A small protein binder for 3-hydroxyacyl-CoA dehydrogenase

The target is a 3-hydroxyacyl-CoA dehydrogenase from the fungal family Mortierellaceae. Its site is a beta strand with helices and loops on either side. The starting binder, a 68-residue miniprotein, pairs a strand with it and lays a helix alongside.

Target sequence: MEKGVAKFGKISGVINCGGIGMAQKIVFRNGEPQPLNIFEEVVRINLVGTFNVCRLVAAHIIANIKAGTEKEEDPGVIINVASIAYTEGQAGQTAYSASKGGVAGMTLPMARDLAGQIRVCTIAPGFFGTPMGNAVKDSNLEKHMVHPYRMGKPSEFAHLACAIIENPMLNGEIIRIDGAVRLGKL

Starting binder: MKYQLIGAIFETDDGIYVAFLRRVPDDDPNADKSLELMRRLLAAFMEGDEEEIEEIEEEIEELLEEEE

The two are predicted to dock like this:
């Protein structure tokens, strides 16, 4: 990541869309506990990885402000991606929900750390027409839909991310985009 | 001032999908195309569409070379 940030020259913002989801119960049917390294890997990629990008990009932007090469009123923006599972996790999502809860939870304190300089927002998507979303589209999914009565389009997610970028009054908030879906136990 | 897409880092096996932005003047001649590329990139990130991501990276590089 550090070499990647240096590659692009002057950076003023970042959108972190990454993550992995490994669905495993905390104890398997055979009675064995979930391997601890599975939980650690999900947290490392989703939470630690997101924080690492944020800290490196924020430091870069602040250095530009201190050097006088960045003078805009809205000099920087960070957008992270959580999931509605951050509060509404289903069976098998303990590691995923913990990691995305951490991403959502660091939003406001990071925005406060960067006050006067960099905005920080988190998008919490619901079900979108993606390989992961399609894998769970069945009769149970349709029963949770409200309006629109369909999965979200990736373009609708992209539209929200662009709106946050262009609106400096959006800061320190977790924004759900989910068609009012609320997840059940499955 | 607006934000322009300047590049991406992605590693599908490691779940890394990161887009980088810079500030540009409101009258930047590439602002509309950059916004379109940004929307396409974010959609491709959500889909995990590596071929589209690579195509968009090439378009970003071409766009930035035209400015130089």
């Amino acid at each position: 990541m550090e070499k990647g940030v240096a590659k692009f020259g002057k950076i003023s913002g970042v959108i972190n869309c990454g993550g992995i989801g490994m669905a495993q119960k905390i104890v398997f049917r055979n009675g064995e506990p979930q391997p601890l390294n599975i939980f650690e890997e999900v947290v490392r990629i989703n939470l630690v990885g997101t924080f690492n990008v944020c800290r490196l990009v924020a430091a870069h932007i602040i250095a530009n402000i201190k050097a006088g090469t960045e003078k805009e009123e809205d000099p920087g923006v960070i957008i992270n991606v959580a999931s509605i599972a951050y509060t509404e996790g289903q069976a098998g999502q303990t590691a995923y929900s913990a990691s995305k809860g951490g991403v959502a939870g660091m939003t406001l304190p990071m925005a406060r750390d960067l006050a006067g300089q960099i905005r920080v927002c988190t998008i919490a998507p619901g079900f979108f027409g993606t390989p992961m979303g399609n894998a769970v589209k069945d009769s149970n999914l349709e029963k949770h839909m409200v309006h629109p009565y369909r999965m979200g389009k990736p373009s609708e997610f992209a539209h929200l991310a662009c709106a946050i970028i262009e609106n400096p009054m959006l800061n320190g908030e977790i924004i759900r985009i989910d068609g009012a879906v609320r997840l059940g136990k499955l | 001032m607006k934000y322009q897409l300047i590049g991406a880092i992605f590693e599908t096996d490691d779940g890394i999908y990161v887009a980088f932005l810079r500030r540009v003047p409101d009258d930047d001649p590439n602002a509309d195309k950059s916004l379109e590329l940004m929307r396409r990139l974010l959609a491709a990130f959500m889909e995990g569409d590596e071929e589209e991501i690579e195509e968009i990276e090439e378009e970003i590089e071409e766009l930035l070379e035209e400015e130089e």

All structures and binding effects described here are computed, not measured in a laboratory. Each variant mutates the baseline, the best binder so far, and its mutations are kept only if it improves on that baseline. Residues belong to the binder unless assigned to the target.

The first variant changes Val18 to Asn and Met38 to Leu. Val18, on the pairing strand, rests against target Val53, and Met38, in the helix, against target Cys162 and Ile165. The predicted outcome is a gain of affinity. Asn18 hydrogen-bonds to target Asn16, and Leu38 meets target Ile15 and Cys162. Either the polar pairing or the branched hydrophobe could be responsible. This variant becomes the baseline.

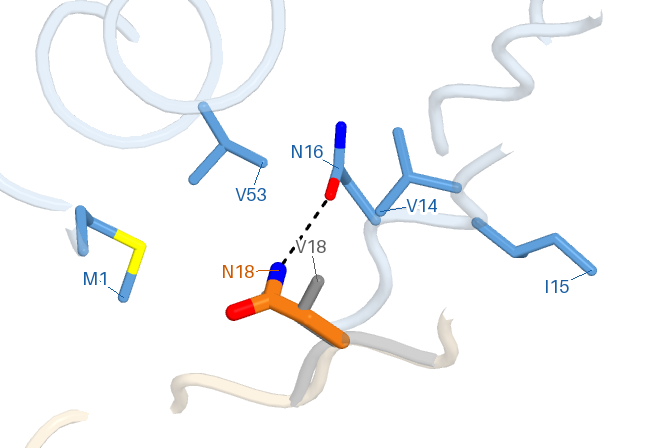
Val18 to Asn near target Asn16 and Val53, with the old side chain gray, the new one orange and target residues blue. Dashes in these pictures mark polar contacts in a single prediction; some don't hold up in repeat predictions, and the text doesn't count them.

Next come Tyr3 to Trp, Asp14 to Arg, Arg22 to Ser and Ala43 to Val. Tyr3, on the first strand, lies against target Ser12, Gly76, Val77 and Ile165, and hydrogen-bonds to the target backbone at Asp74 and Gly76. Ala43, in the helix, touches target Pro154; the other two only graze the target. The variant is computed to be better than the baseline. Trp3 keeps the packing but bonds to the backbone of target Ile165 instead, and Val43 adds target Ser155. Larger nonpolar surfaces plausibly help, though no mutation is isolated. All four enter the baseline.

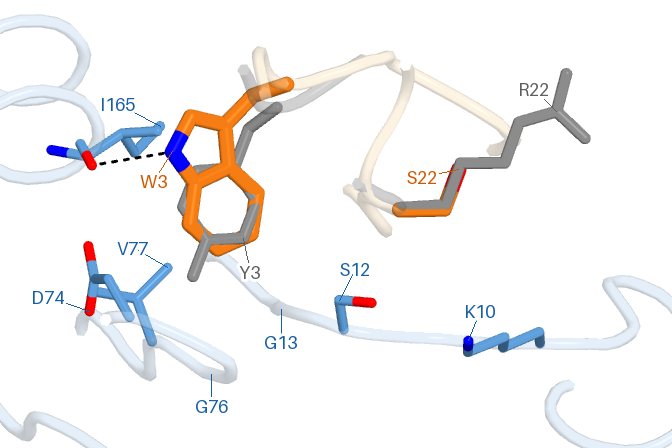
Tyr3 to Trp and Arg22 to Ser, with target Lys10, Ser12, Val77 and Ile165.

Trp3 to Val and Asn18 to Thr alter the indole beside target Val77 and the amide bonded to target Asn16. Against the baseline, this variant loses on predicted affinity. Val3 reaches only target Ile165, and Thr18 makes no hydrogen bond. Both side chains seem too short to do the same work.

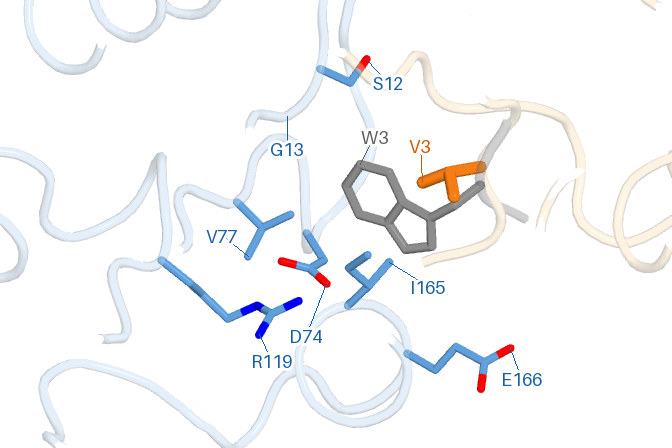
Trp3 to Val, with target Ser12, Val77 and Ile165.

Gly15 to Leu is paired with Arg39 to Glu. Gly15 makes a backbone hydrogen bond with target Gly19, while Arg39, in the helix, skims target Ala158 and Cys162. The mutant is expected to bind far less avidly. The backbone bond survives and Glu39 touches target Cys162, but Tyr17 loses its packing against target Cys17. Replacing glycine may strain the strand, though the charge reversal could also matter.

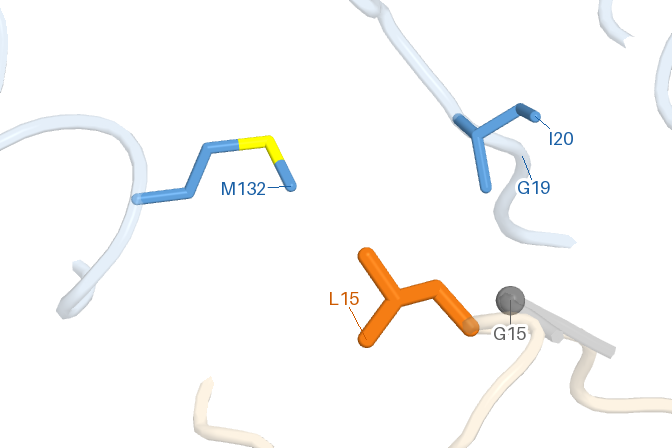
Gly15 to Leu, with target Gly19, Ile20 and Met132.

Ala8 to Asn and Val43 to Ala change a residue brushing target Phe8 and one covering target Pro154 and Ser155. The result is a much weaker binder in the model. Ala43 retains only target Pro154, and Ile9 and Phe20 both leave target Phe8. That loosened hydrophobic cluster may account for the loss.

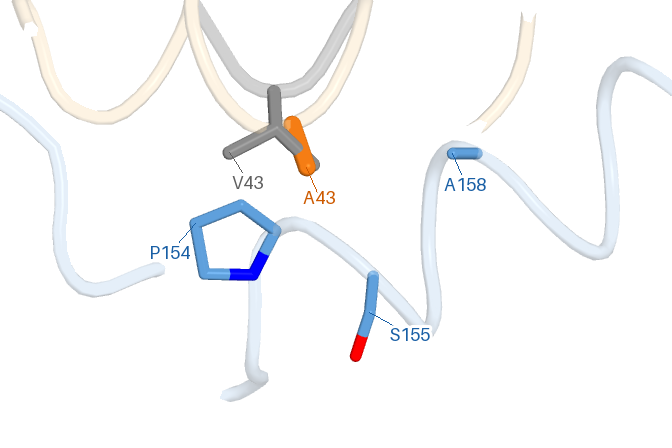
Val43 to Ala, with target Pro154, Ser155 and Ala158.

Another variant combines Ile9 to Val, Phe20 to Lys, Arg23 to Lys and Arg39 to Tyr. Ile9 touches target Phe8, and Phe20 sits among target Met1, Phe8, Ile11 and Val14. Arg23 touches target Ser12 and bonds to the backbone of target Asp74; Arg39 is peripheral. A large loss of affinity is predicted. Lys23 preserves its contacts and Tyr39 gains some, but neither Val9 nor Lys20 reaches target Phe8. A charge in this nonpolar patch is probably costly.

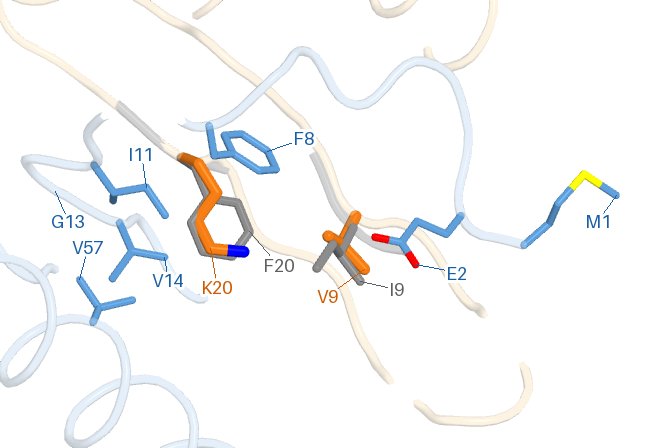
Phe20 to Lys and Ile9 to Val, with target Phe8, Ile11 and Val14.

Gly15 to Thr, Phe20 to Gln, Arg23 to Ile and Arg39 to Asp involve the partners of target Gly19, Phe8 and Asp74, plus the lightly engaged helix position. The computed result is far worse than the baseline. The binder shifts, the backbone bonds to target Gly19 and Asp74 disappear, and Gln20 holds only target Ile11. Weakened anchors along the strand probably let it slip.

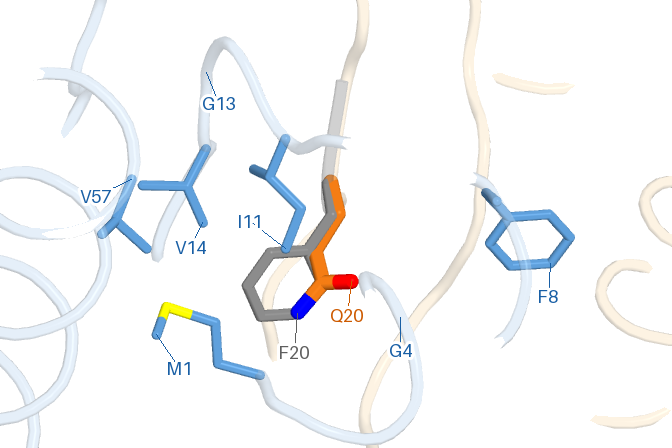
Phe20 to Gln, with target Phe8, Ile11 and Val14.

Ile9 to Leu and Leu38 to Tyr change the residues against target Phe8 and against target Ile15 and Cys162, respectively. On predicted affinity, the variant loses heavily. Leu9 moves to target Gly4. Tyr38 adds target Ile165, but Phe45, further along the helix, leaves target Cys17. The larger ring may displace the helix.

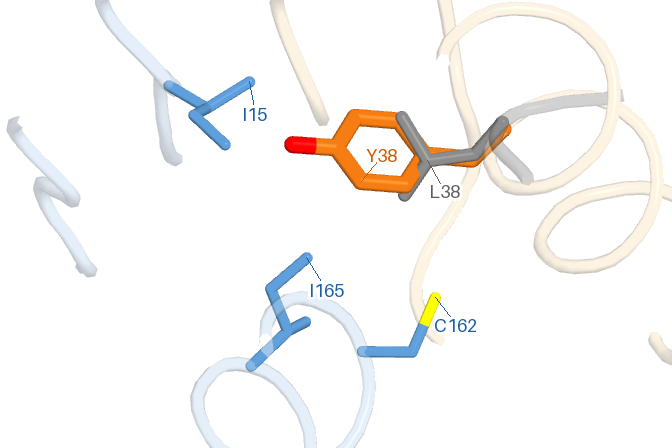
Leu38 to Tyr, with target Ile15, Cys162 and Ile165.

Ile6 to Val, Ala19 to Phe, Leu21 to Phe and Arg39 to Tyr come together. Ile6 touches target Phe8 and Ile11, and Arg39 little. Ala19 and Leu21 pair with the target strand, with Leu21 also contacting target Gly13, Ile15 and Ile165. This mutant is expected to bind much less tightly. The new aromatic rings all add contacts, but Val6 loses its packing and Leu38 leaves target Cys162. The added bulk may force neighbors out of place.

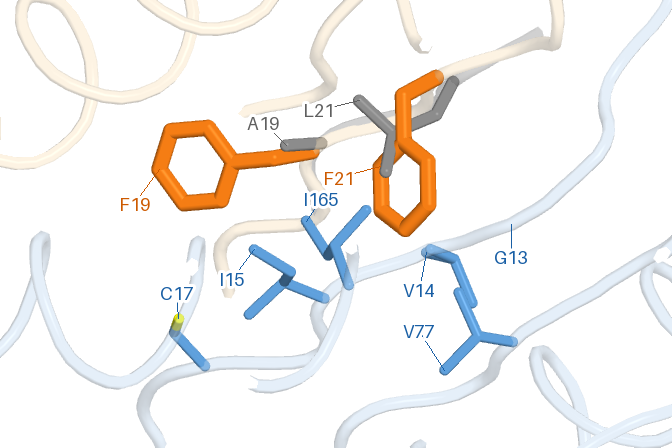
Leu21 to Phe and Ala19 to Phe, with target Ile15, Cys17, Val77 and Ile165.

The next mutations are Gly7 to Phe, Tyr17 to Ser, Ser22 to Asp and Leu42 to Tyr. Tyr17 pairs with and lies against target Cys17, Leu42 meets target Ile15 and Ala158, and the others make only glancing contact. The model makes this a far weaker binder. It yields no reliable bound arrangement, so contacts cannot identify the cause.

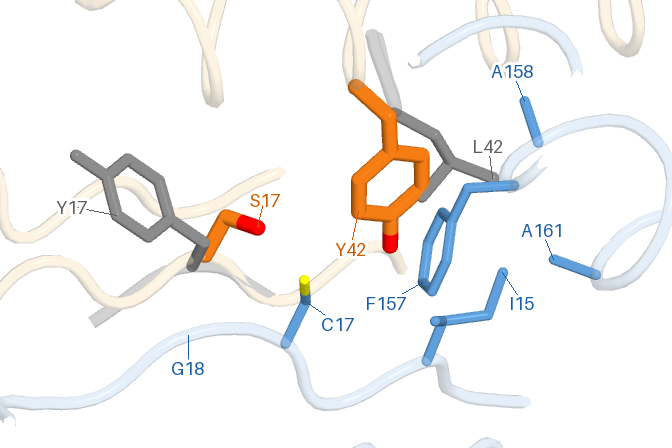
Leu42 to Tyr and Tyr17 to Ser, with target Ile15, Cys17 and Ala158.

Ala8 to Asn returns, now with Ile16 to Val. Ala8 brushes target Phe8, and Ile16 has no consistent partner. The prediction is a loss of affinity. Neither position changes its contacts, leaving the result unexplained, although asparagine's lower preference for strands might contribute.

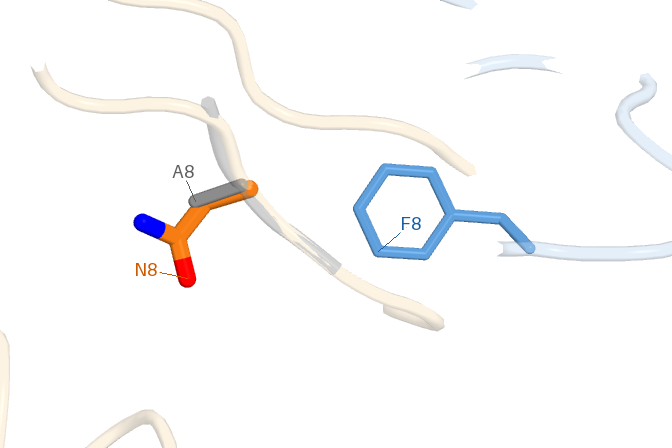
Ala8 to Asn, with target Phe8.

Arg14 to Asn, Arg23 to Ala, Val43 to Ala and Glu47 to Trp follow. Arg23 bonds to target Asp74 and Val43 covers target Pro154 and Ser155, while Arg14 and Glu47 lie at the fringe. The variant is computed to be worse than the baseline. Trp47 gains target Gly129, Thr130 and Pro131, and Asn14 target Ile45. These additions apparently fail to offset the lost contacts with target Asp74 and Ser155.

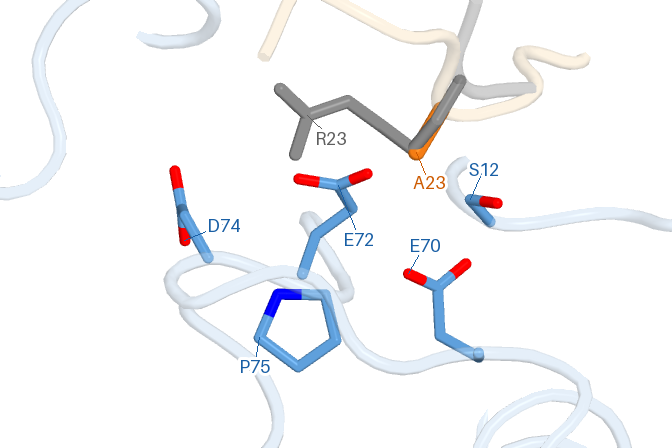
Arg23 to Ala, with target Ser12, Glu72 and Asp74.

Ile6 to Pro, Ala19 to Asp, Phe20 to Leu and Leu35 to Phe form another set. Ile6 and Phe20 share target Phe8, Ala19 pairs with target Ile15, and Leu35 touches target Cys162 and Glu166. Against the baseline, predicted affinity falls sharply. Phe35 keeps its partners, but packing on target Phe8 is lost. Proline may also disrupt the first strand, and Asp19 puts a charge beside a nonpolar residue.

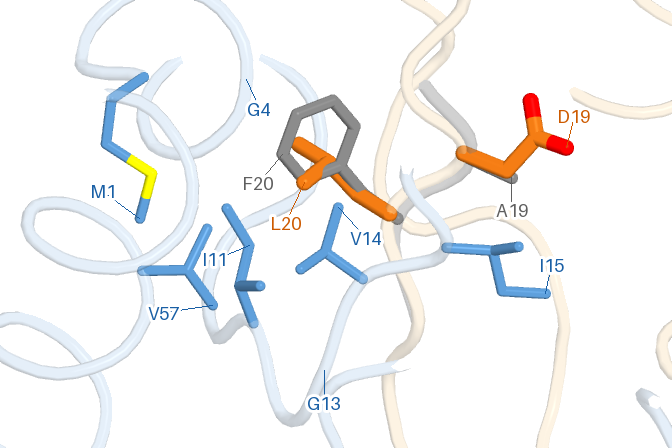
Phe20 to Leu and Ala19 to Asp, with target Ile11, Val14 and Ile15.

Met1 to Tyr and Arg14 to His affect two loop residues, the first touching target Glu72 and the second skimming target Ile20 and Ile45. The mutant is expected to bind far less avidly. Tyr1 keeps its partner and His14 settles against target Ile45, while Leu35 and Phe45 lose target Cys162 and Cys17. The contacts do not explain why the helix is affected.

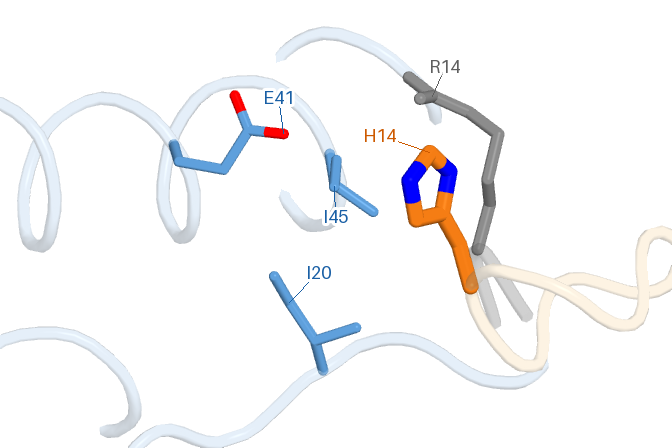
Arg14 to His, with target Ile20, Glu41 and Ile45.

Phe20 to Leu is then combined with Phe45 to Ala, changing the rings that meet target Phe8 and Cys17, respectively. This is a much weaker binder by prediction. Leu20 keeps most of its partners but loses target Met1, Ala45 has no lasting contact, and Leu42 leaves target Ile15. Smaller side chains probably leave gaps on both sides of the paired strands.

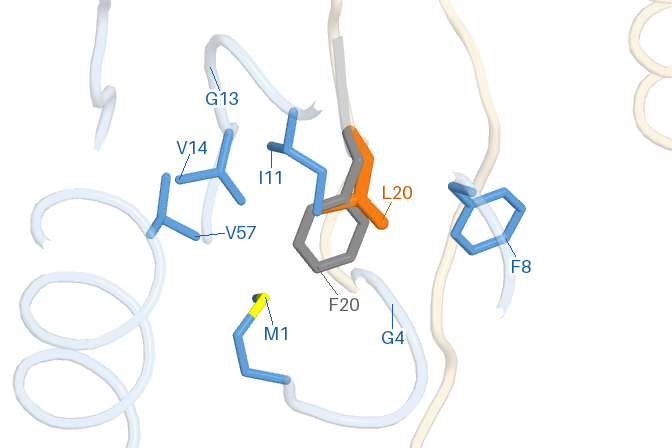
Phe20 to Leu, with target Met1, Phe8, Ile11 and Val14.

A further variant carries Gly15 to Asn, Phe20 to Met, Ser22 to Leu and Arg39 to Tyr. Gly15 pairs with target Gly19, Phe20 occupies the patch around target Phe8, and the others hardly engage. The predicted outcome is a large loss of affinity. Met20 keeps the same partners and the other three gain contacts, so the cause is unclear. As with the other Gly15 replacements, Tyr17 stops packing against target Cys17, hinting that glycine suits the backbone here.

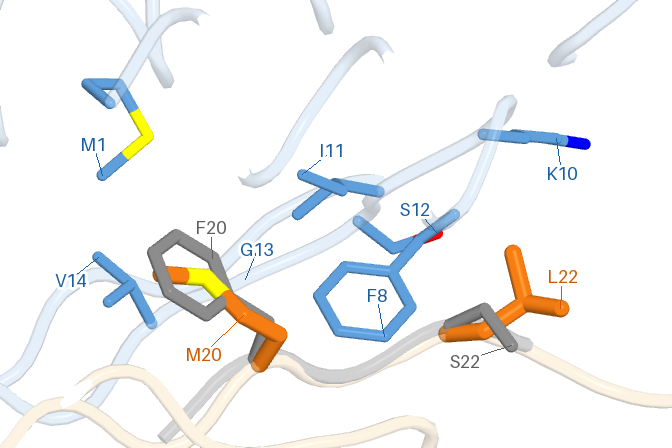
Phe20 to Met and Ser22 to Leu, with target Phe8, Lys10, Ile11 and Val14.

Leu21 to Met, Leu35 to Ile, Val43 to Ser and Phe45 to Tyr alter residues touching target Ile15, Cys162, Pro154 and Cys17, respectively. The computed result is worse than the baseline. Tyr45 keeps its contact, but Met21 loses target Ile15 and Ile165, Ile35 withdraws, and Ser43 loses target Ser155. Looser hydrophobic packing is the likely reason.

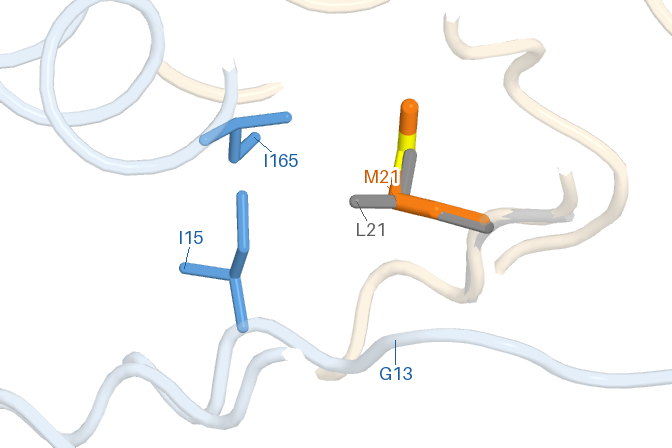
Leu21 to Met, with target Gly13, Ile15 and Ile165.

Ile6 to Met and Val43 to Trp change the residues against target Phe8 and Ile11 and against target Pro154 and Ser155. The variant loses to the baseline on predicted affinity. Both positions keep their partners, so contacts offer no explanation; the branched originals may simply fit better.

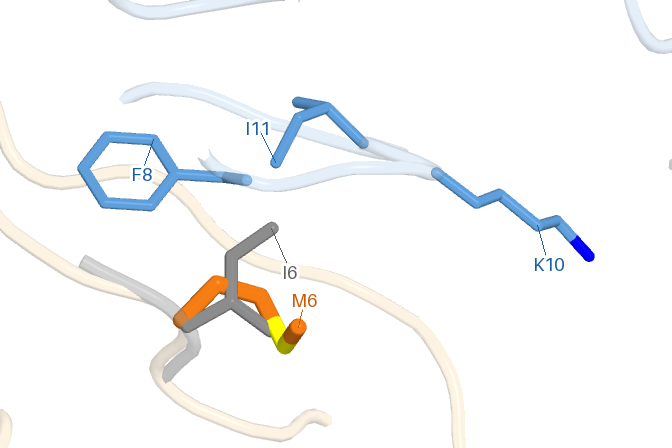
Ile6 to Met, with target Phe8, Lys10 and Ile11.

The best design overall is the second variant, predicted to be far better than the start. It carries Tyr3 to Trp, Asp14 to Arg, Val18 to Asn, Arg22 to Ser, Met38 to Leu and Ala43 to Val, and its interface is modelled with confidence.

Final binder: MKWQLIGAIFETDRGIYNAFLSRVPDDDPNADKSLELLRRLLVAFMEGDEEEIEEIEEEIEELLEEEE

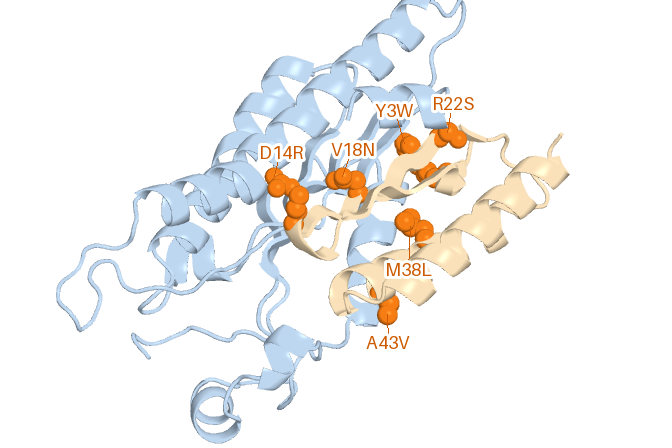
The final complex, with the target pale blue, the binder pale orange and the side chains that differ from the start as orange spheres.

The predictions favor a binder strand that pairs with the target from Ser12 to Gly19, with glycine at position 15, a small residue at 19, an amide at 18 for target Asn16, and Tyr17 against target Cys17. On one side, Phe20, Ile6 and Ile9 cover the nonpolar patch around target Phe8. On the other, Leu21, Leu35, Leu38 and Leu42 meet the surface formed by target Ile15, Ala158, Cys162 and Ile165. Trp3 supplies a broad ring and a hydrogen bond beside target Val77 and Ile165, Arg23 reaches target Asp74, and Val43, Phe45 and Met46 complete the hydrophobic face of the helix.

Because every variant combines mutations, these preferences remain inferences. The predictions argue against polar or smaller residues at 20, shorter side chains at 3 and 45, and aromatic bulk at 19, 21 and 38. They favor preserving the fit of the central strand and helix over collecting extra contacts at the rim.